# A nanobody against an acidic loop surface

A glutamate, next to an arginine in one of the target's loops, lay against the starting nanobody's CDR2, with more acidic residues nearby. The target was a carboxypeptidase regulatory-like domain-containing protein from Bacteroidota, possibly a single domain of it. Nothing was tested at the bench: structures and binding outcomes alike were computed.

Target sequence: MKYVFLFFMAFLTTCMEDDNGIICTEQFVYGLNVTVKNADTNAIITEGVTVTAREGDYEEELMNTLGSVSFVGAGERAGNYIIEITSNDYQSYTSEVIVVDEDECHVIPQSLEALLQAN

Starting nanobody: DVQLVESGGGLVQPGGSLRLSCAASESISSFKIMAWYRQGPGEQRELVAVIRRRGHTAYADSVKGRFTISRDNAKNMVYLLMSNLRPEDTAVYYCNRDYTEPWGQGTQVTVSS

Predicted structure:
Amino acid sequence: MKYVFLFFMAFLTTCMEDDNGIICTEQFVYGLNVTVKNADTNAIITEGVTVTAREGDYEEELMNTLGSVSFVGAGERAGNYIIEITSNDYQSYTSEVIVVDEDECHVIPQSLEALLQAN
Amino acid sequence: DVQLVESGGGLVQPGGSLRLSCAASESISSFKIMAWYRQGPGEQRELVAVIRRRGHTAYADSVKGRFTISRDNAKNMVYLLMSNLRPEDTAVYYCNRDYTEPWGQGTQVTVSS
């Protein structure tokens, strides 16, 4: 009875009464949203590139989902990221540091527009 | 550094269930966030589920509704209850805290008929 009550209370607190009166969604939030474009034509590039986020030893290849114009990642992971983009058809790209912060519920999404120079 | 040791993996049939455990060498009550990641064959490591200090949880879409993350601060344990397992859930599962980089050995989950 005691353990069942505690377990049940833990589930309820995720949706109803937050300690600070904040109610969090159960949405999975990506911290990074990177749109890749040709610097000359402004055309959006979703194929033929590898988009990678780095923080120290952490490395994540970002995803482009069907129907999306951008690459996403750092899902629920705060950090100070560098975006690196490589391609056979474009010169390498490296971003400035992108700070993905978080609140009590989720990461705070950050967007980047990366302009690539053709080879 | 905090040591995190994963256990509870194994071979299971599709539709089956497993509970993974993560034992911490120090108190977990001060951790901002605990997470489970997984890495399938030839794939990058991906985040599966998180639980924050106040109990808020979030799940990757691929596992939402089938997996449940929980924690027991008194036992310094974090759990991942996996239900309705599918072959694509086959991976090494790792627990992590506060986005730190040293990964443990992980625990292998294999879903095969």

Numbering runs sequentially along each chain, not by an antibody scheme. Mutated residues always belong to the binder, and the partners they touch to the target. Each step was made on the current lead, initially the starting nanobody.

## The CDR1 and CDR2 face

Step 1 made I33G in CDR1, where isoleucine only grazed Glu76. Association was predicted to be strongly disfavored relative to the current lead. No reliable pose emerged. So faint a contact did not explain this, though glycine may have left the loop too flexible.

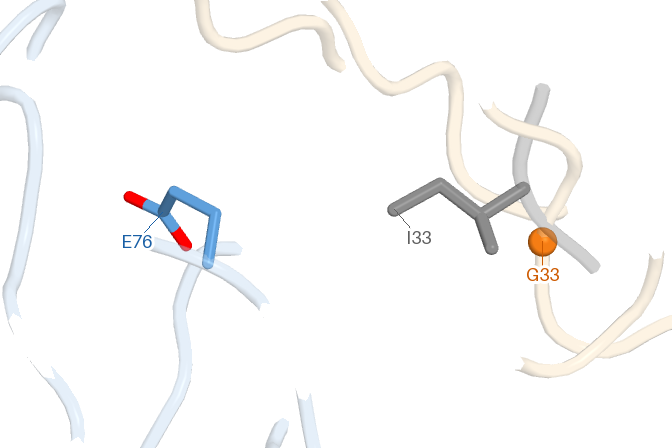
I33G near target Glu76, with the old side chain gray, the new one orange and target residues blue. Each close-up shows one of several predicted models, with close polar atoms joined by dashes; the discussion ignores those that don't recur across predictions.

Step 2 combined R52H, H56N and T57A in CDR2. Arg52 formed salt bridges with Glu76 and Glu102, packed against Cys105 and His106, and hydrogen-bonded to the Cys105 backbone. His56 bonded to that backbone too and touched Cys24, while Thr57 brushed Glu26. The set seemed to hurt predicted binding badly. No dependable complex formed, and no single mutation could be blamed.

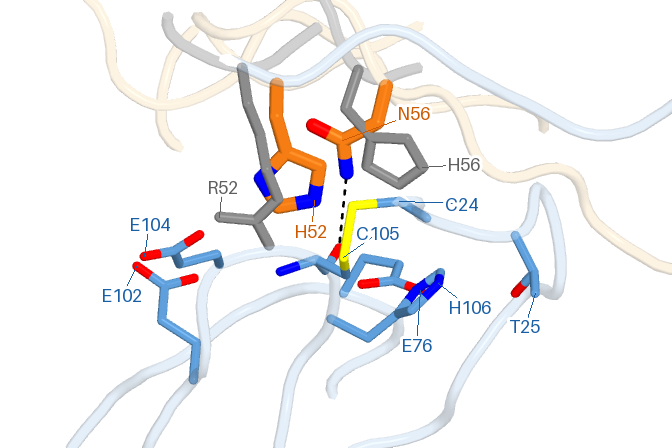
R52H and H56N with target Cys24, Glu76, Glu102 and Cys105.

Step 3 made R52L alone, replacing the arginine between Glu76 and Glu102. The modeled binder was likely far looser than the current lead, and its placement was uncertain. Leucine offers neither charge nor side-chain hydrogen bonds, probably a poor match for carboxylates.

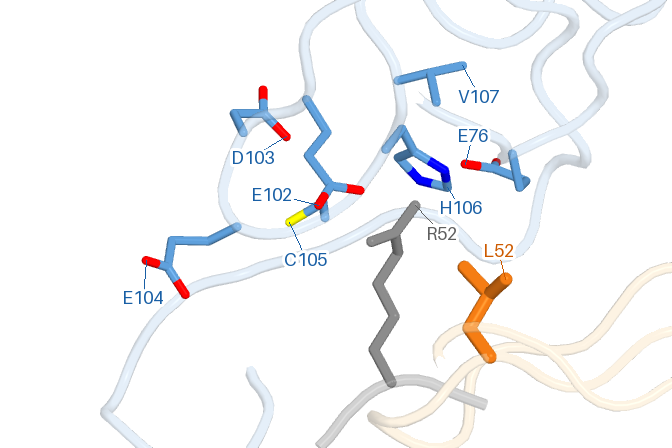
R52L with target Glu76, Glu102, Cys105 and His106.

Step 4 joined K32Y, I33Y and A58N. Lys32 paired with Glu102, Ile33 skimmed Glu76, and Ala58 rested against it. Modeling suggested much weaker binding, with no trustworthy pose. The lost charge or added CDR1 bulk could have contributed, but the effects were not separated.

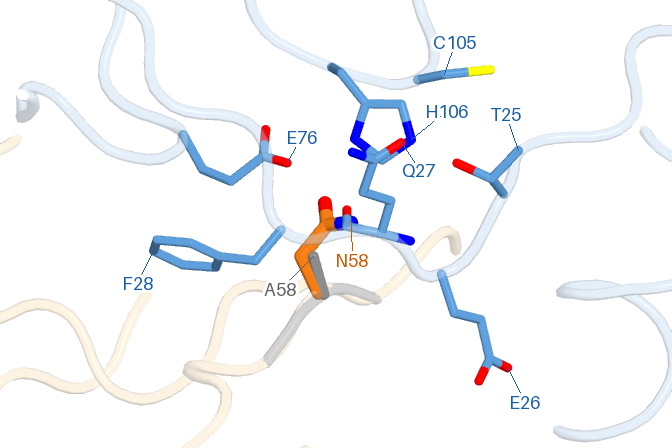
A58N overlaid on the earlier pose, with target Phe28, Glu76, Cys105 and His106.

## CDR3 and the target's Glu76–Ala78 loop

Step 5 made Y99W. Tyr99 lay against Arg77, Ala78 and Glu102, hydrogen-bonding to Glu102 and, through its own backbone, to Arg77. The predicted outcome was an improvement, and this became the current lead. Tryptophan kept those hydrogen bonds and packed across Glu76, Arg77 and Ala78. The binder's Arg52 also gained a bond to the Glu76 backbone, and its His56 reached Glu104. The larger ring plausibly covered more of the loop while still offering a donor to Glu102.

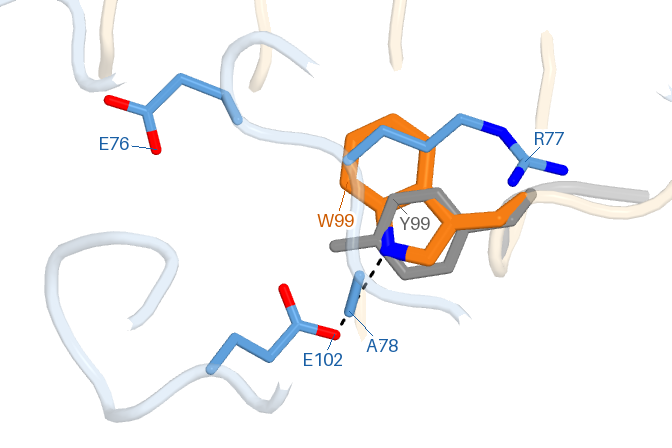
Y99W with target Glu76, Arg77, Ala78 and Glu102.

Step 6 tried W99F, replacing the ring that spanned that loop and bonded to Glu102. Computed association was heavily disfavored against the current lead, and no pose was convincing. Phenylalanine lacks the side-chain donor shared by tyrosine and tryptophan, suggesting that aromatic character alone was insufficient.

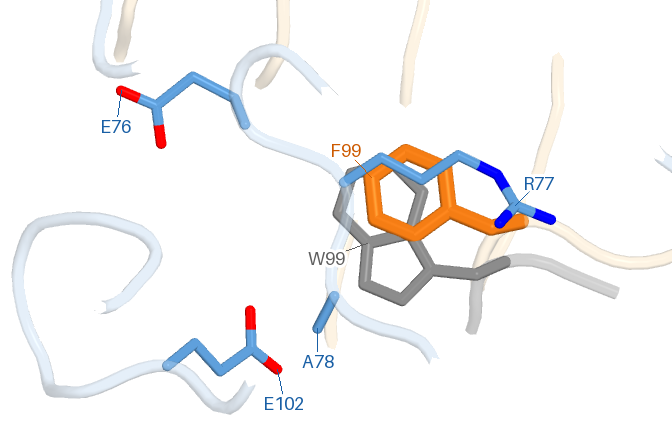
W99F with target Glu76, Arg77, Ala78 and Glu102.

Step 7 combined G55T, Y59F and W99Y. Gly55 had no stable partner, Tyr59 grazed Phe28, and Trp99 covered the Glu76–Ala78 loop. Together they appeared to damage predicted binding severely, leaving the complex unresolved. Tyr99 had supported a pose in the starting design, so the CDR2 mutations may have added to the cost.

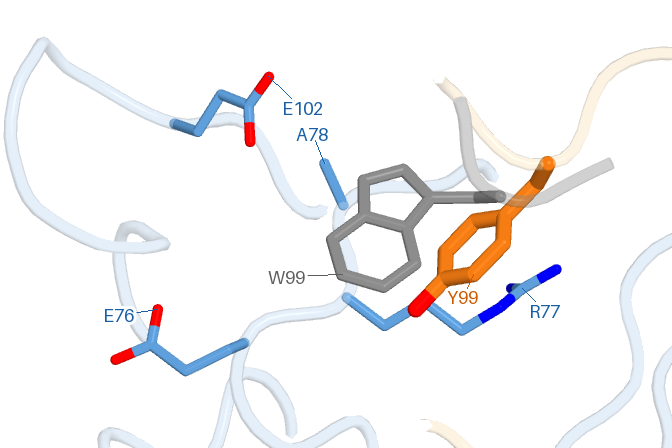
W99Y with target Glu76, Arg77, Ala78 and Glu102.

## The target's carboxylates

Step 8 made R52Y. Arginine then bridged Glu76 and Glu102 and bonded to the backbones of Glu76 and Cys105. The variant was predicted to bind far more loosely than the current lead. It had no credible pose; like leucine, tyrosine presumably could not balance the clustered negative charge.

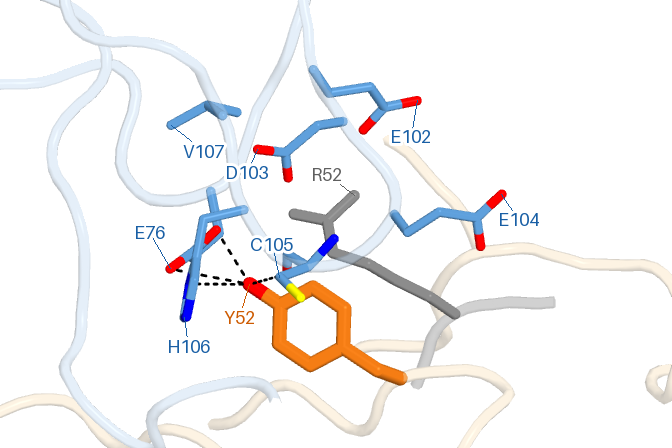
R52Y with target Glu76, Glu102, Cys105 and His106.

Step 9 made E101D in CDR3, where glutamate packed against Asp57. The model pointed to greatly weakened binding and could not place the binder reliably. The charge was unchanged, so shorter reach may have mattered, but the contacts did not explain so large an effect.

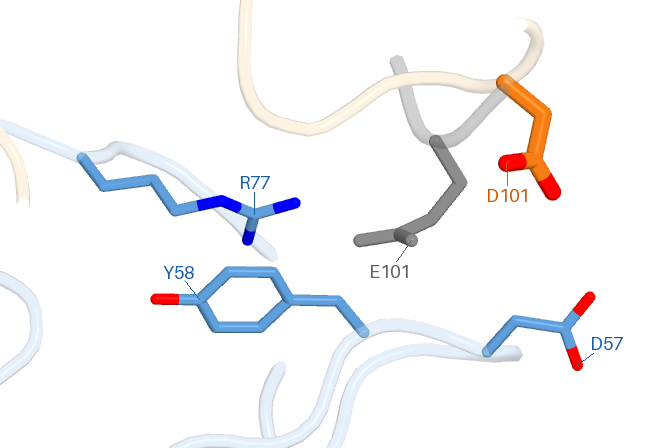
E101D overlaid on the earlier pose, with target Asp57, Tyr58 and Arg77.

Step 10 combined R54K, A58N and Y59I. Arg54 by then formed a salt bridge with Glu104, Ala58 touched Glu76, and Tyr59 brushed Phe28. Predicted binding improved, and all three were carried into the current lead. Lys54 kept the salt bridge and Ile59 remained marginal. Asn58 stayed against Glu76 and added hydrogen bonds to His106 and the Cys105 backbone. The binder's Ala60 gained contact with Phe28, while its Val50 lost Glu76. The amide's new bonds offered a plausible explanation, although no variant isolated it.

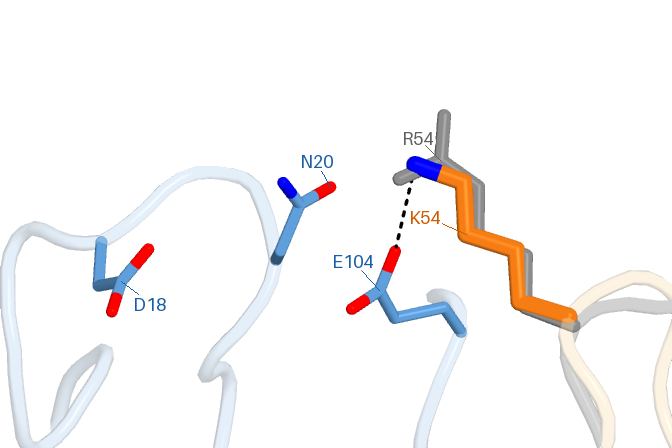
R54K with target Asp18, Asn20 and Glu104.

## Across the three binding loops

Step 11 joined R52A, H56N and W99F. Arg52 held Glu76 and Glu102, His56 touched Cys24, and Trp99 covered the Glu76–Ala78 loop. The current lead was strongly favored in the prediction. The variant found no reliable pose, consistent with earlier single substitutions at binder positions 52 and 99.

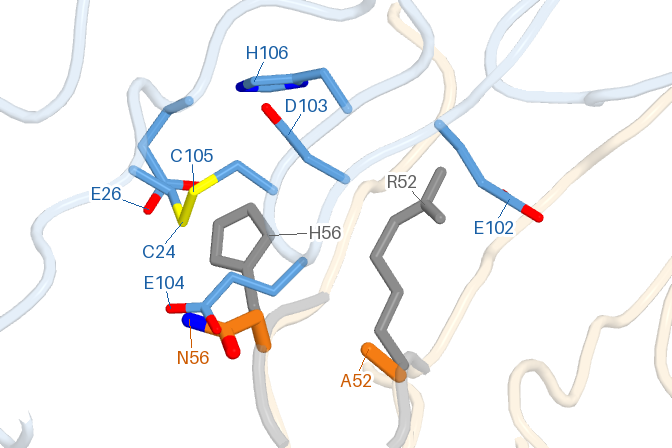
H56N and R52A overlaid on the earlier pose, with target Cys24, Glu102 and Cys105.

Step 12 combined K32N, R52S and I59V. Lys32 and Arg52 both paired with Glu102, while Ile59 hardly reached Phe28. The set looked very harmful to modeled binding, and the pose was uncertain. Removing both positive charges beside Glu102 was a likely cause.

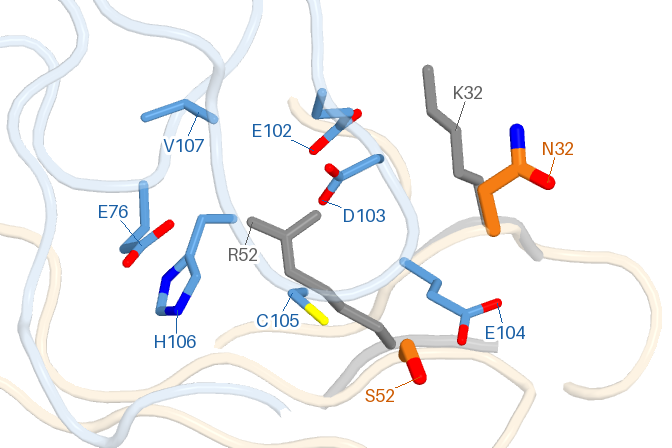
R52S and K32N overlaid on the earlier pose, with target Glu76, Glu102 and His106.

Step 13 repeated W99F on the newer lead, where tryptophan still spanned Glu76–Ala78 and bonded to Glu102. Computed binding was far looser. This time a pose remained: Phe99 kept its Arg77 contacts but lost Glu76, Ala78 and the Glu102 hydrogen bond. The binder's Arg52 also lost its bond to the Glu76 backbone. Both ring size and the donor therefore seemed to matter.

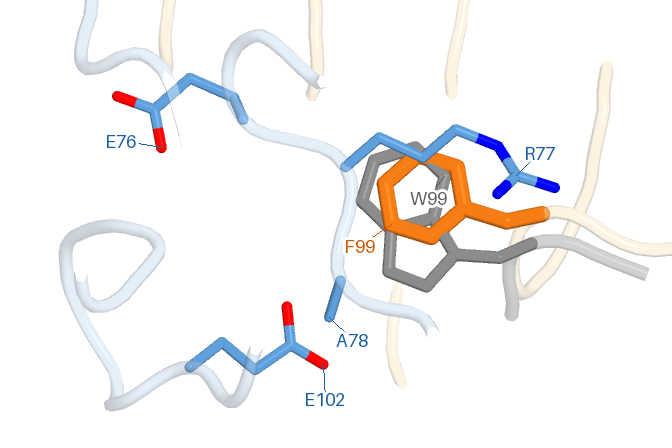
W99F with target Glu76, Arg77, Ala78 and Glu102.

Step 14 made R52K, H56D and E101D. Arg52 bridged Glu76 and Glu102, His56 touched Cys24, and Glu101 bonded to the Tyr58 backbone beside the like-charged Asp57. The model suggested a large loss of binding and gave no dependable pose. Lysine may not reproduce arginine's branched hydrogen bonding, but E101D had been costly alone, so this remained unsettled.

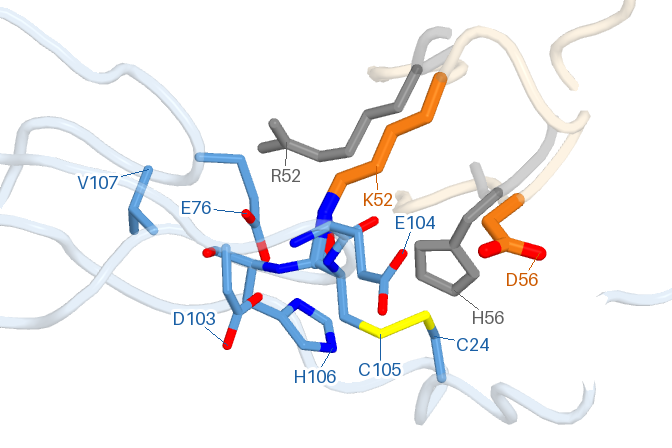
R52K and H56D with target Cys24, Glu76, Glu104 and Cys105.

Step 15 combined H56R, N58A and E101G. His56 touched Cys24, Asn58 bonded to Cys105 and His106, and Glu101 lay against Asp57 and Tyr58. The predicted outcome was a steep decline. Arg56 kept Cys24 and added a bond to the Ile22 backbone, but Ala58 retained only Glu76 packing and Gly101 had no lasting partner. The lost contacts apparently outweighed both the new bond and any relief of repulsion from Asp57.

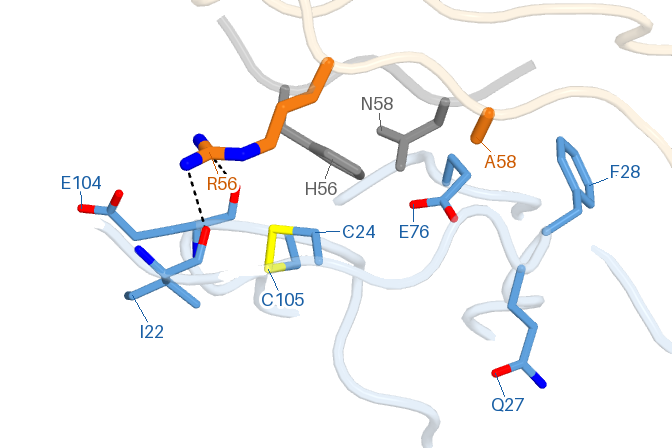
H56R and N58A with target Ile22, Cys24, Glu76 and Cys105.

Step 16 joined I33F, N58S and I59M. Ile33 grazed Glu102, Ile59 grazed Phe28, and Asn58 bonded to Cys105 and His106. Modeled association was far less favorable than the current lead's, with no convincing pose. Serine may have been too short, or phenylalanine too bulky.

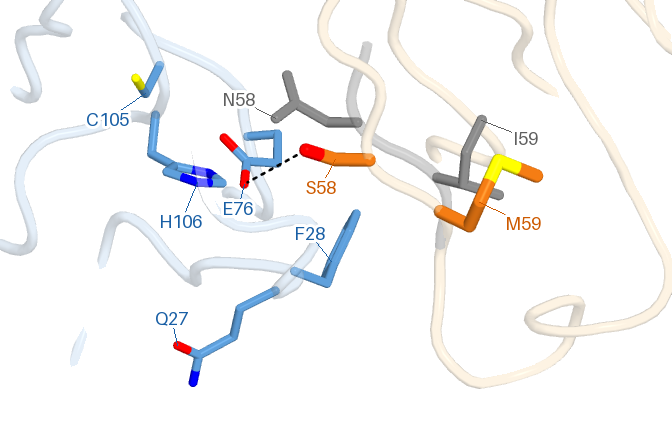
N58S and I59M with target Phe28, Glu76, Cys105 and His106.

Step 17 combined H56M, W99Q and E101H, replacing the partners of Cys24, the Glu76–Ala78 loop and Asp57, respectively. The trio seemed to impair predicted binding greatly, and placement was unreliable. Glutamine can donate a hydrogen bond but lacks a broad ring, one possible reason among three simultaneous changes.

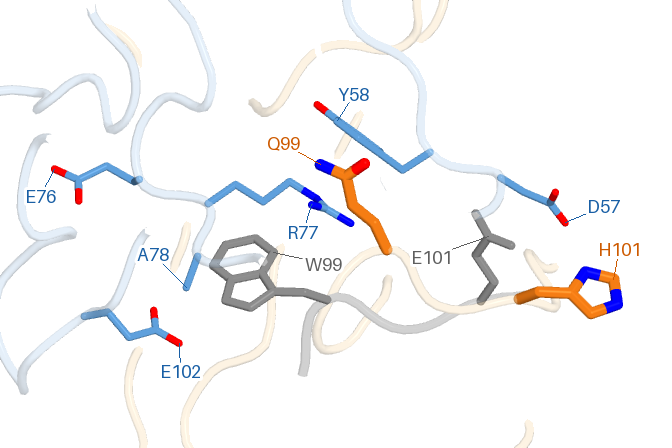
W99Q and E101H overlaid on the earlier pose, with target Asp57, Arg77 and Glu102.

## What the target wants

The best design came from step 10 and carried R54K, A58N, Y59I and Y99W. It was predicted to bind far better than the start, with moderate confidence in its interface.

Final nanobody: DVQLVESGGGLVQPGGSLRLSCAASESISSFKIMAWYRQGPGEQRELVAVIRRKGHTNIADSVKGRFTISRDNAKNMVYLLMSNLRPEDTAVYYCNRDWTEPWGQGTQVTVSS

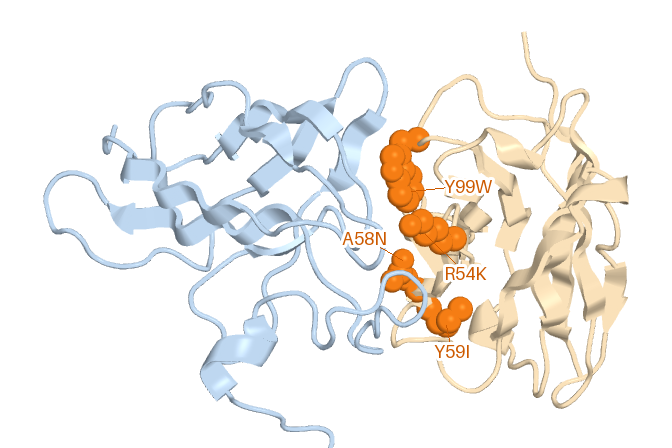
The final complex, target pale blue and binder pale orange, with side chains differing from the start as orange spheres.

The predictions favored arginine at binder position 52, bridging target Glu76 and Glu102, and tryptophan at 99, covering target Glu76–Ala78 while donating a hydrogen bond to Glu102. With less direct support, they favored asparagine at binder position 58 facing target Cys105 and His106, and positive charges at 32 and 54 facing Glu102 and Glu104. The binder's framework also contributed, with Leu47 and Ala60 against target Phe28.

The predictions argued against replacing the binder's Arg52, putting phenylalanine at 99, shortening Glu101 despite its acidic neighbor, or reducing Ile33 to glycine. That last case showed that a residue with little target contact could still matter to modeled binding.